The target is a bacterial HEPN domain-containing protein.

Target sequence: MSLEESERKELISYRLDEARETIADVQLLIDNDRLRAAVNRIYYGMFYSLLALGLAYQFETSKHQQLLGWFNKNFIHEGLIDPKFGKIINKASNRRTQGDYESYVEFNKEVILEMFVEMQEFISEIERCLNQE

Starting antibody Fv, with heavy (HC) and light (LC) chains each numbered sequentially: VH: QVQLVQSGAEVKKPGASVKVSCKASGYLTFLQAYHWVRQAPGQGLEWMGRISFYRGNTKYAPRLQDRVTMTRDTSTSTVYMELSSLRSEDTAVYYCARDDGLAPGPGGYWGQGTTVTVSS VL: DVVMTQSPLSLPVTLGQPASISCKSSQSLLDSNGDNYLNWFQQRPGQSPRRLIYEASNRASGVPDRFSGSGSGTDFTLKISRVEAEDVGVYYCMQSLSTVKTFGQGTRLEIK

In silico complex, binder last:
Amino acid sequence: MSLEESERKELISYRLDEARETIADVQLLIDNDRLRAAVNRIYYGMFYSLLALGLAYQFETSKHQQLLGWFNKNFIHEGLIDPKFGKIINKASNRRTQGDYESYVEFNKEVILEMFVEMQEFISEIERCLNQE
Amino acid sequence: QVQLVQSGAEVKKPGASVKVSCKASGYLTFLQAYHWVRQAPGQGLEWMGRISFYRGNTKYAPRLQDRVTMTRDTSTSTVYMELSSLRSEDTAVYYCARDDGLAPGPGGYWGQGTTVTVSS
Amino acid sequence: DVVMTQSPLSLPVTLGQPASISCKSSQSLLDSNGDNYLNWFQQRPGQSPRRLIYEASNRASGVPDRFSGSGSGTDFTLKISRVEAEDVGVYYCMQSLSTVKTFGQGTRLEIK
Repeated sequence: MSLEESERKELISYRLDEARETIADVQLLIDNDRLRAAVNRIYYGMFYSLLALGLAYQFETSKHQQLLGWFNKNFIHEGLIDPKFGKIINKASNRRTQGDYESYVEFNKEVILEMFVEMQEFISEIERCLNQE
Repeated sequence: QVQLVQSGAEVKKPGASVKVSCKASGYLTFLQAYHWVRQAPGQGLEWMGRISFYRGNTKYAPRLQDRVTMTRDTSTSTVYMELSSLRSEDTAVYYCARDDGLAPGPGGYWGQGTTVTVSS
Repeated sequence: DVVMTQSPLSLPVTLGQPASISCKSSQSLLDSNGDNYLNWFQQRPGQSPRRLIYEASNRASGVPDRFSGSGSGTDFTLKISRVEAEDVGVYYCMQSLSTVKTFGQGTRLEIK
């Protein structure tokens, strides 16, 4: 294993750890009725797992739409991953955007709990696909 | 680095089947798709189909879908292409190729090719 | 199936001169995000194909900058700014918008 490959593997693990830590953050935010913040962290948890996937394919970007576009084009549209996961992250991205600029929007806790389940499914699926050793 | 090593040349009679293997090594993930592309002598490239390594689901070229089967063995990082009811026009070099995450389809990693000759 | 049509099919070029290959698709390869699902491949004599260009204009890793791609929708062009001896081979366009991939018929580039 080259030094560059070793460094990439470590960074992949770091991004997956970030995604997993965000799951715990979301639980705490929901428990404390911080629903707007929970929606934000739901999205970012999945985004971190996609950053890990990007690193495995040497695709790196800080731009959300570029990463989502890359994921949809190469994996969702091609049927390499179940298309439900494209819908999951797109829904979370849209909800985060609504929450960021519409301060009067109230978030339904039942819907957020559903999104939280979907987040965990998404992160688990990305981890399985990466076949981390 | 990623390498795709295919099984050796085959000589077959019309009506028989052939199964070509493609073993991947190097940096691998489960999300990759493996494509099969063939090239008859003096002819262009023809996409035959692909198999998702993770899901095992397939997509075949409509012209071949009744005769082609693609499978994979995750424990050995190997994909297979089987073509049945062989005809002389199936004489070709058969390539496996992996996508590289840059764009859909066969990408930057190609096997060395497997010559299949169908003759009576 | 999406039909890919290349021209010319045979392209003799003088060393150091530019070369240009056209590829036309039977339907638009442009998605709603503005990405074109068009790839260019090179196959040198006796070798496996390799990808040169993806998404119409992006060079794959290790591909010299004398290769460039352009175009959108249904009309695409591969250009080689200065042809070298190692560029001899057959060039294929391929669409990847459909889950059923299709190649053009190929353009044979020869030095003359």

All structures and binding outcomes described here are computed predictions, not measurements.

The first mutant is HC Leu31→Val + Asn57→His + Asp99→Val + Gly101→Ile. HC Leu31 rests against target Leu53, Phe75, Ile81 and Cys129, while HC Asp99 grazes target Leu80. HC Asn57 hydrogen-bonds to the backbone of target Gly79, and the HC Gly101 backbone to target Trp70. For predicted binding, the combination is highly detrimental. No reliable pose emerges, so the loss cannot be traced to any one replacement.

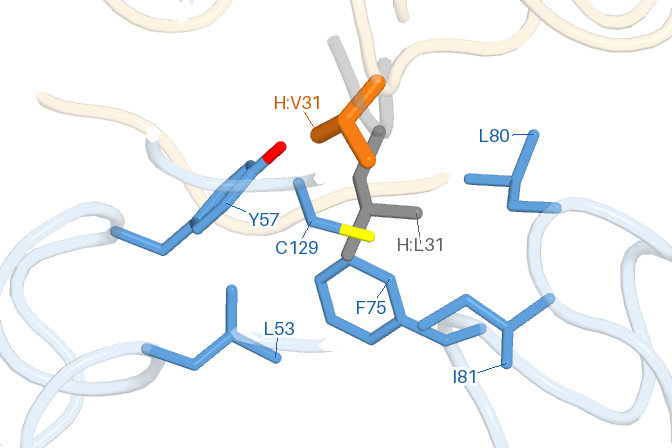
HC Leu31→Val, with the old side chain gray, the new one orange, and target residues including Leu53, Phe75 and Cys129 blue. In every panel, a dashed line is a polar contact in that particular model; the description keeps to bonds found in a majority of the models.

HC Gln32→Asn + Leu102→Ile is also made from the starting design. In CDR-H1, Gln32 hydrogen-bonds to and lies against target Tyr57; in CDR-H3, Leu102 brushes target Asn74. Modelled binding is stronger, and this becomes the best design so far. The shorter HC Asn32 keeps the hydrogen bond without the packing, and HC Ile102 remains peripheral. These contacts do not explain the gain.

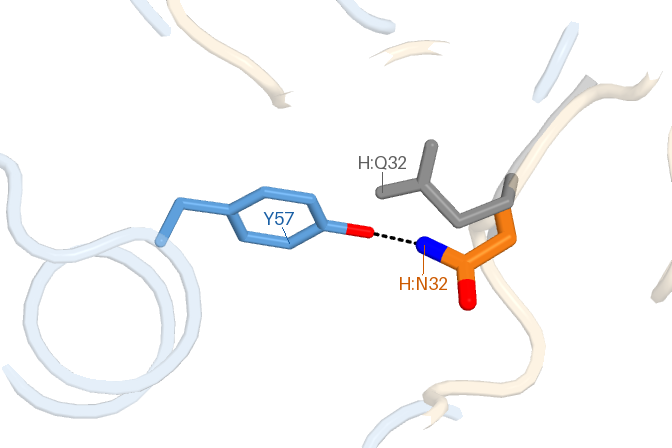
HC Gln32→Asn beside target Tyr57.

HC Thr29→Ser + Asn32→Trp alters two hydrogen-bond partners of target Tyr57, against which the threonine also packs. The computed outcome is a large loss of binding. Both bonds disappear, with HC Ser29 only skimming target Glu133 and HC Trp32 target Tyr57. Losing this polar attachment is a likely cause.

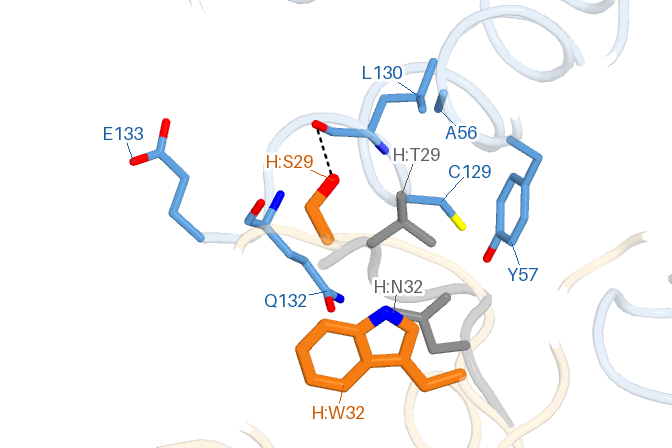
HC Thr29→Ser + Asn32→Trp near target Ala56, Tyr57 and Glu133.

HC Phe30→Ile replaces a CDR-H1 residue that meets target Cys129 and Gln132 through both packing and backbone hydrogen bonds. Predicted binding is about steady, and the phenylalanine stays. Isoleucine keeps the contacts with target Cys129 but not those with Gln132, suggesting that an aromatic ring is dispensable here.

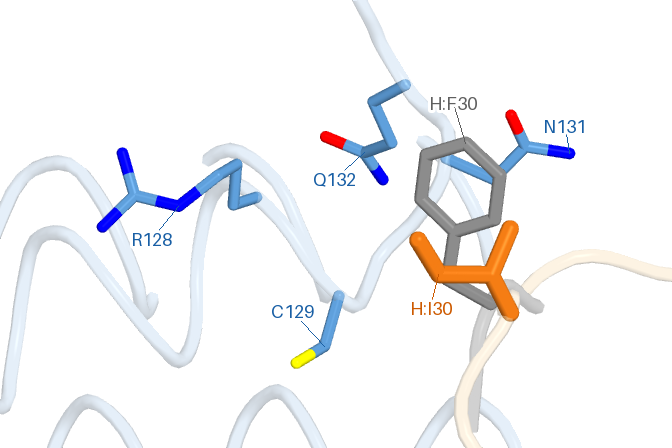
HC Phe30→Ile near target Cys129 and Gln132.

The next mutant is HC Phe30→Asn + Asn32→Gln + Ala103→Pro + LC Val100→Thr. HC Phe30 contacts target Cys129 and Gln132, HC Asn32 bonds to target Tyr57, and HC Ala103 grazes target Asn74. LC Val100 has no lasting contact. The set is predicted to be very detrimental to binding, and no dependable complex forms in the model. Lost hydrophobic packing or a proline-constrained CDR-H3 could be responsible.

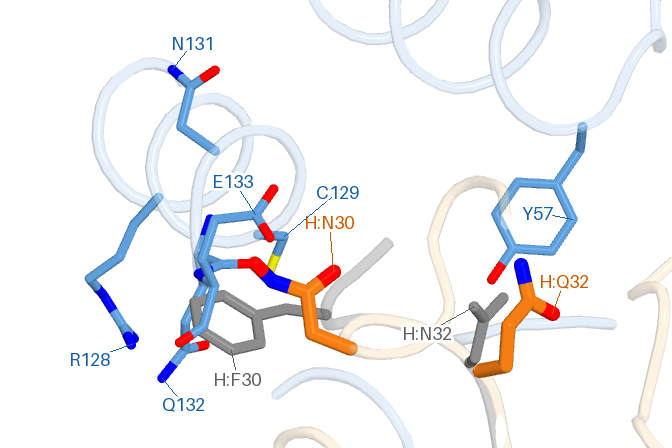
HC Phe30→Asn + Asn32→Gln with target Tyr57, Cys129 and Gln132.

HC Pro104→Asn changes a CDR-H3 residue lying against target Lys73 and Glu78. Binding is expected to be much weaker. The antibody can no longer be placed with confidence. Proline restricts the backbone and offers a nonpolar ring, so it probably both shapes the loop and fits the aliphatic parts of these charged side chains.

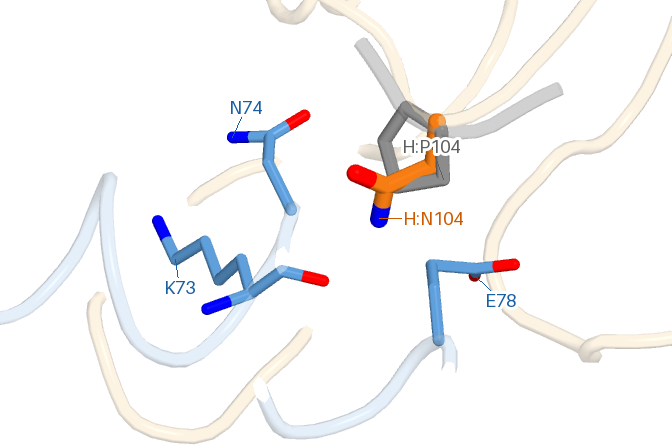
HC Pro104→Asn with target Lys73, Asn74 and Glu78.

HC Leu31→Val + Arg55→Trp + Asn57→Thr + Asp99→Ile spans all three HC loops. In CDR-H2, Arg55 and Asn57 bond to the target Gly79 backbone, and the arginine also covers target Leu80 and Ile81. HC Leu31 occupies the hydrophobic patch around target Phe75, and HC Asp99 brushes target Leu80. The predicted outcome is a severe loss of binding, with no trustworthy pose. Shortening the leucine or disturbing the hydrogen bonds could each contribute, but the effects cannot be separated.

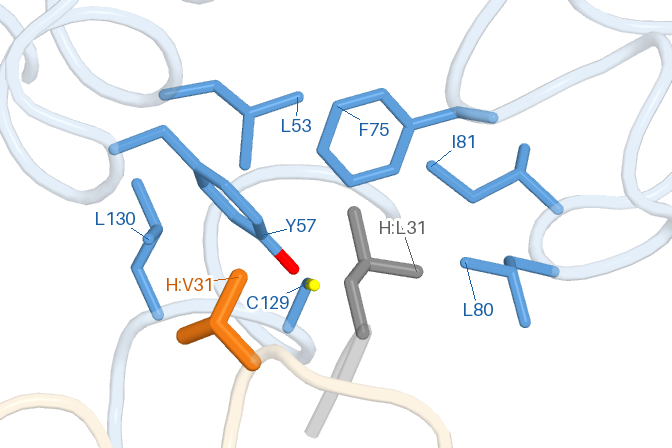
HC Leu31→Val amid target Leu53, Phe75, Ile81 and Cys129.

LC Ser96→Asp affects a CDR-L3 residue in marginal contact with target Glu78. Computed binding is far lower. The aspartate remains marginal, while HC Tyr27 gains a hydrogen bond to the target Ala56 backbone. The direct contacts explain little, but repulsion from target Glu78 is plausible, since charges act at a distance.

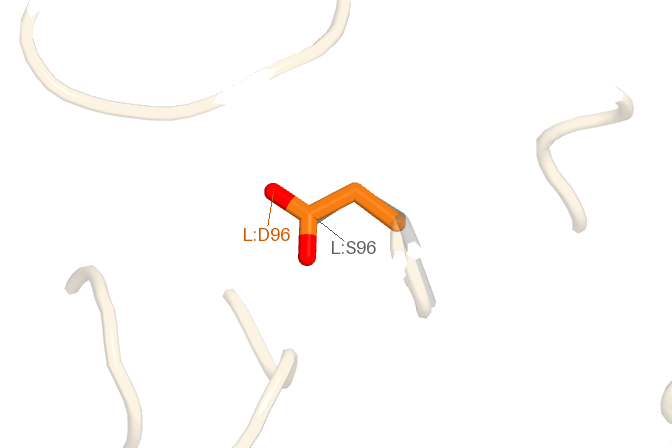
LC Ser96→Asp, with no target residue close enough to be drawn.

HC Tyr54→Asp replaces a CDR-H2 residue that hydrogen-bonds to target Glu125 and Arg128 and leans on target Glu125 and Cys129. For modelled binding, the replacement is beneficial, and it joins the best design so far. The aspartate forms a salt bridge with target Arg128, which may outweigh the nearby like charge of Glu125. Elsewhere, HC Phe30 gains packing against target Glu133, and HC Arg55 loses its packing against target Leu80.

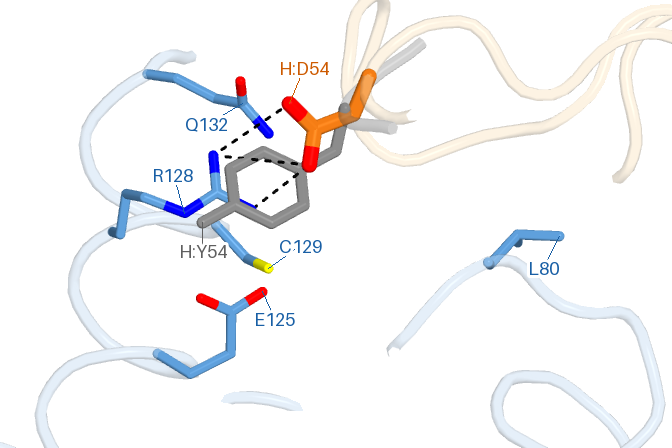
HC Tyr54→Asp near target Glu125, Arg128 and Cys129.

HC Thr29→Glu changes a residue whose backbone now bonds to Glu133, the target's last residue. Predicted binding is much weaker. HC Glu29 lies against target Tyr57 instead. Although HC Leu31 gains contact with target Ile81, HC Leu28 loses its hold on target Ala56, Tyr57 and Glu133. A longer, negative side chain near the acidic terminus probably displaces CDR-H1.

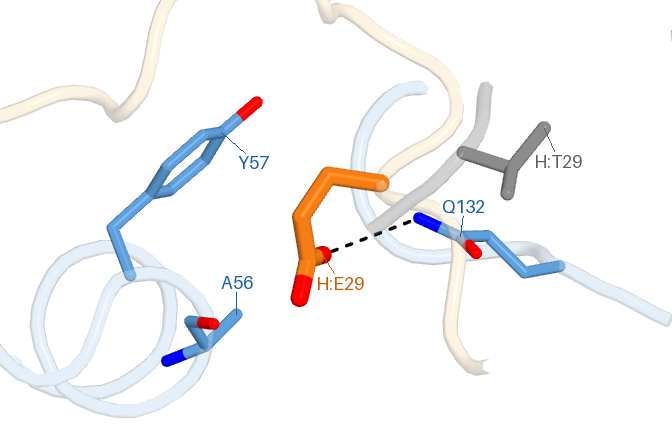
HC Thr29→Glu near target Ala56, Tyr57 and Gln132, with the old binder laid onto the new pose.

In HC Leu28→Asn + LC Asn33→Gln, the original leucine nestles against target Ala56, Tyr57 and Glu133, bonding to the last through its backbone. LC Asn33 has no persistent contact. The modelled outcome is a large loss of binding. Neither new residue engages the target steadily, and HC residues 29 to 31 also lose their backbone bonds to target Glu133, despite new packing elsewhere. The leucine may anchor the loop, although its replacement is not tested alone.

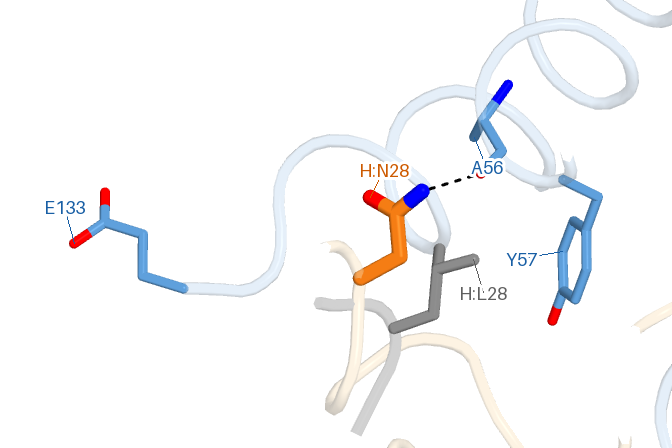
HC Leu28→Asn with target Ala56, Tyr57 and Glu133.

HC Phe30→Gln + Leu31→Ala alters the same loop. The phenylalanine touches target Gln132 and Glu133, the leucine touches target Tyr57, Phe75 and Cys129, and both backbones bond to target Glu133. Expected binding is far lower. HC Gln30 makes no stable contact, HC Ala31 reaches only target Cys129, and the loop's bonds to target Glu133 vanish. Hydrophobic bulk appears to hold this backbone in position.

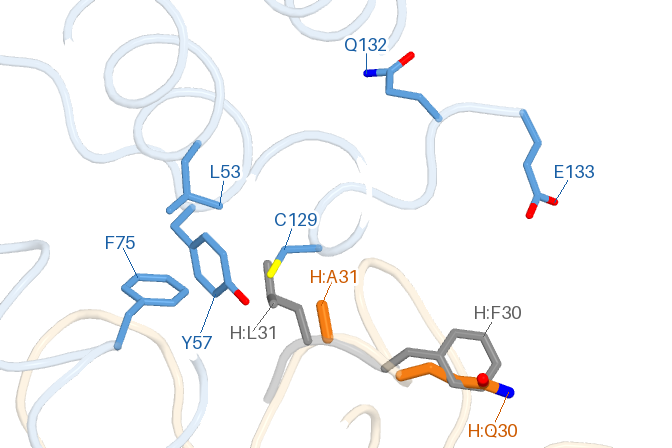
HC Phe30→Gln + Leu31→Ala with target Tyr57, Phe75, Cys129 and Glu133.

The next mutant is HC Thr29→Val + Asp54→Tyr + Asp99→Thr + LC Tyr37→Asp. Beforehand, the HC Thr29 backbone bonds to target Glu133, HC Asp54 pairs with target Arg128, HC Asp99 grazes target Leu80, and LC Tyr37 rests on target Lys73. For predicted binding, the combination is beneficial, and all four replacements are carried forward.

LC Asp37 and LC Asp31 both gain salt bridges to target Lys73, and LC Asn33 bonds to the target Gly69 backbone. HC Val29 keeps the backbone bond, while the restored HC Tyr54 bonds to target Glu125 and packs along its helix. HC Asn32 loses its bond to target Tyr57. Better charge pairing around the lysine may explain the gain, but no single replacement can be credited.

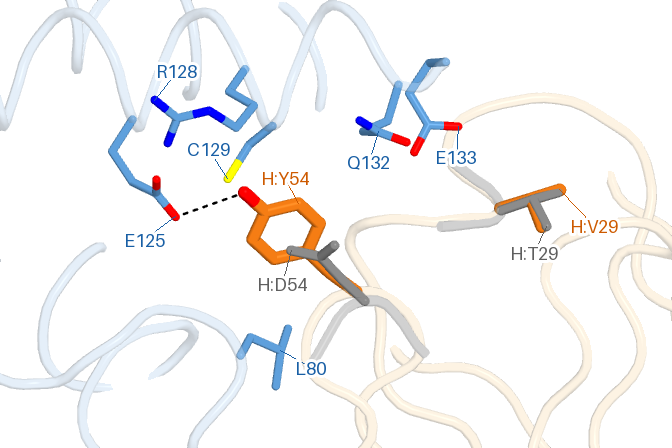
HC Thr29→Val + Asp54→Tyr with target Glu125, Arg128, Cys129 and Glu133.

HC Leu28→Asp + Asn32→Arg + Ile102→Thr + LC Asp31→Glu again replaces the leucine lying on target Ala56, Tyr57 and Glu133. HC Asn32 and Ile102 touch the target only lightly, and LC Asp31 pairs with target Lys73. Computed binding is much weaker. LC Glu31 keeps the salt bridge, and HC Arg32 and Thr102 stay peripheral, but HC Asp28 disengages and HC Tyr54 loses packing. Exchanging a hydrophobic anchor for an acid near target Glu133 is a plausible cause.

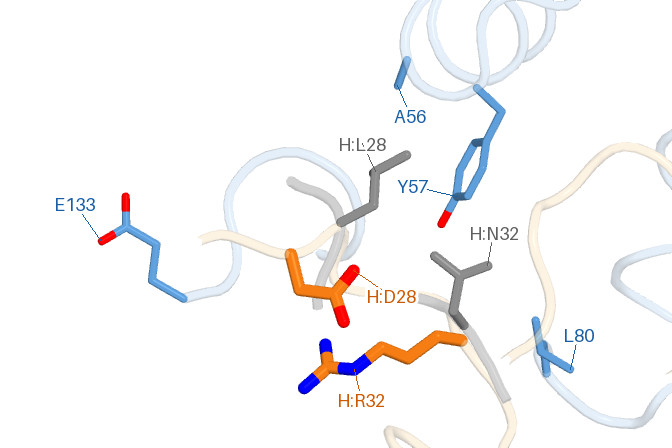
HC Leu28→Asp + Asn32→Arg with target Ala56, Tyr57, Leu80 and Glu133.

The best design overall carries HC Thr29→Val + Gln32→Asn + Asp99→Thr + Leu102→Ile + LC Tyr37→Asp and is predicted to bind far better than the starting antibody.

Final sequence: VH: QVQLVQSGAEVKKPGASVKVSCKASGYLVFLNAYHWVRQAPGQGLEWMGRISFYRGNTKYAPRLQDRVTMTRDTSTSTVYMELSSLRSEDTAVYYCARTDGIAPGPGGYWGQGTTVTVSS VL: DVVMTQSPLSLPVTLGQPASISCKSSQSLLDSNGDNDLNWFQQRPGQSPRRLIYEASNRASGVPDRFSGSGSGTDFTLKISRVEAEDVGVYYCMQSLSTVKTFGQGTRLEIK

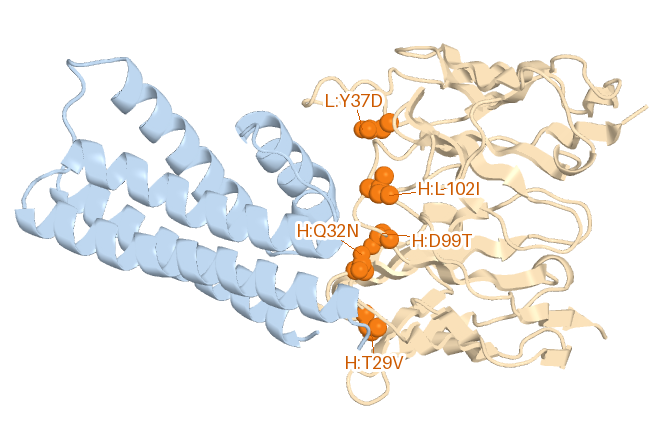
The final complex, with the target pale blue, the binder pale orange, and side chains that differ from the start as orange spheres.

Against this target, the predictions favor a hydrophobic CDR-H1, with HC Leu28 on target Ala56 and Tyr57, HC Leu31 on target Phe75 and Cys129, and the loop backbone bonded to target Glu133. HC position 29 suits compact threonine or valine, and position 30 suits phenylalanine, with isoleucine tolerated in an earlier design. In CDR-H2, Arg55 and Asn57 hold the target Gly79 backbone, while position 54 can use aspartate for a salt bridge or tyrosine for packing. Target Lys73 is best met by HC Pro104 and the acidic LC Asp31, Asp35, Asp37 and Glu55, whereas target Glu78 pairs with LC Lys101.

The predictions argue against acids at HC 29 or LC 96 and against trading HC Pro104 for asparagine. On the evidence of combined replacements, they also disfavor smaller or polar side chains at HC 28 and 31.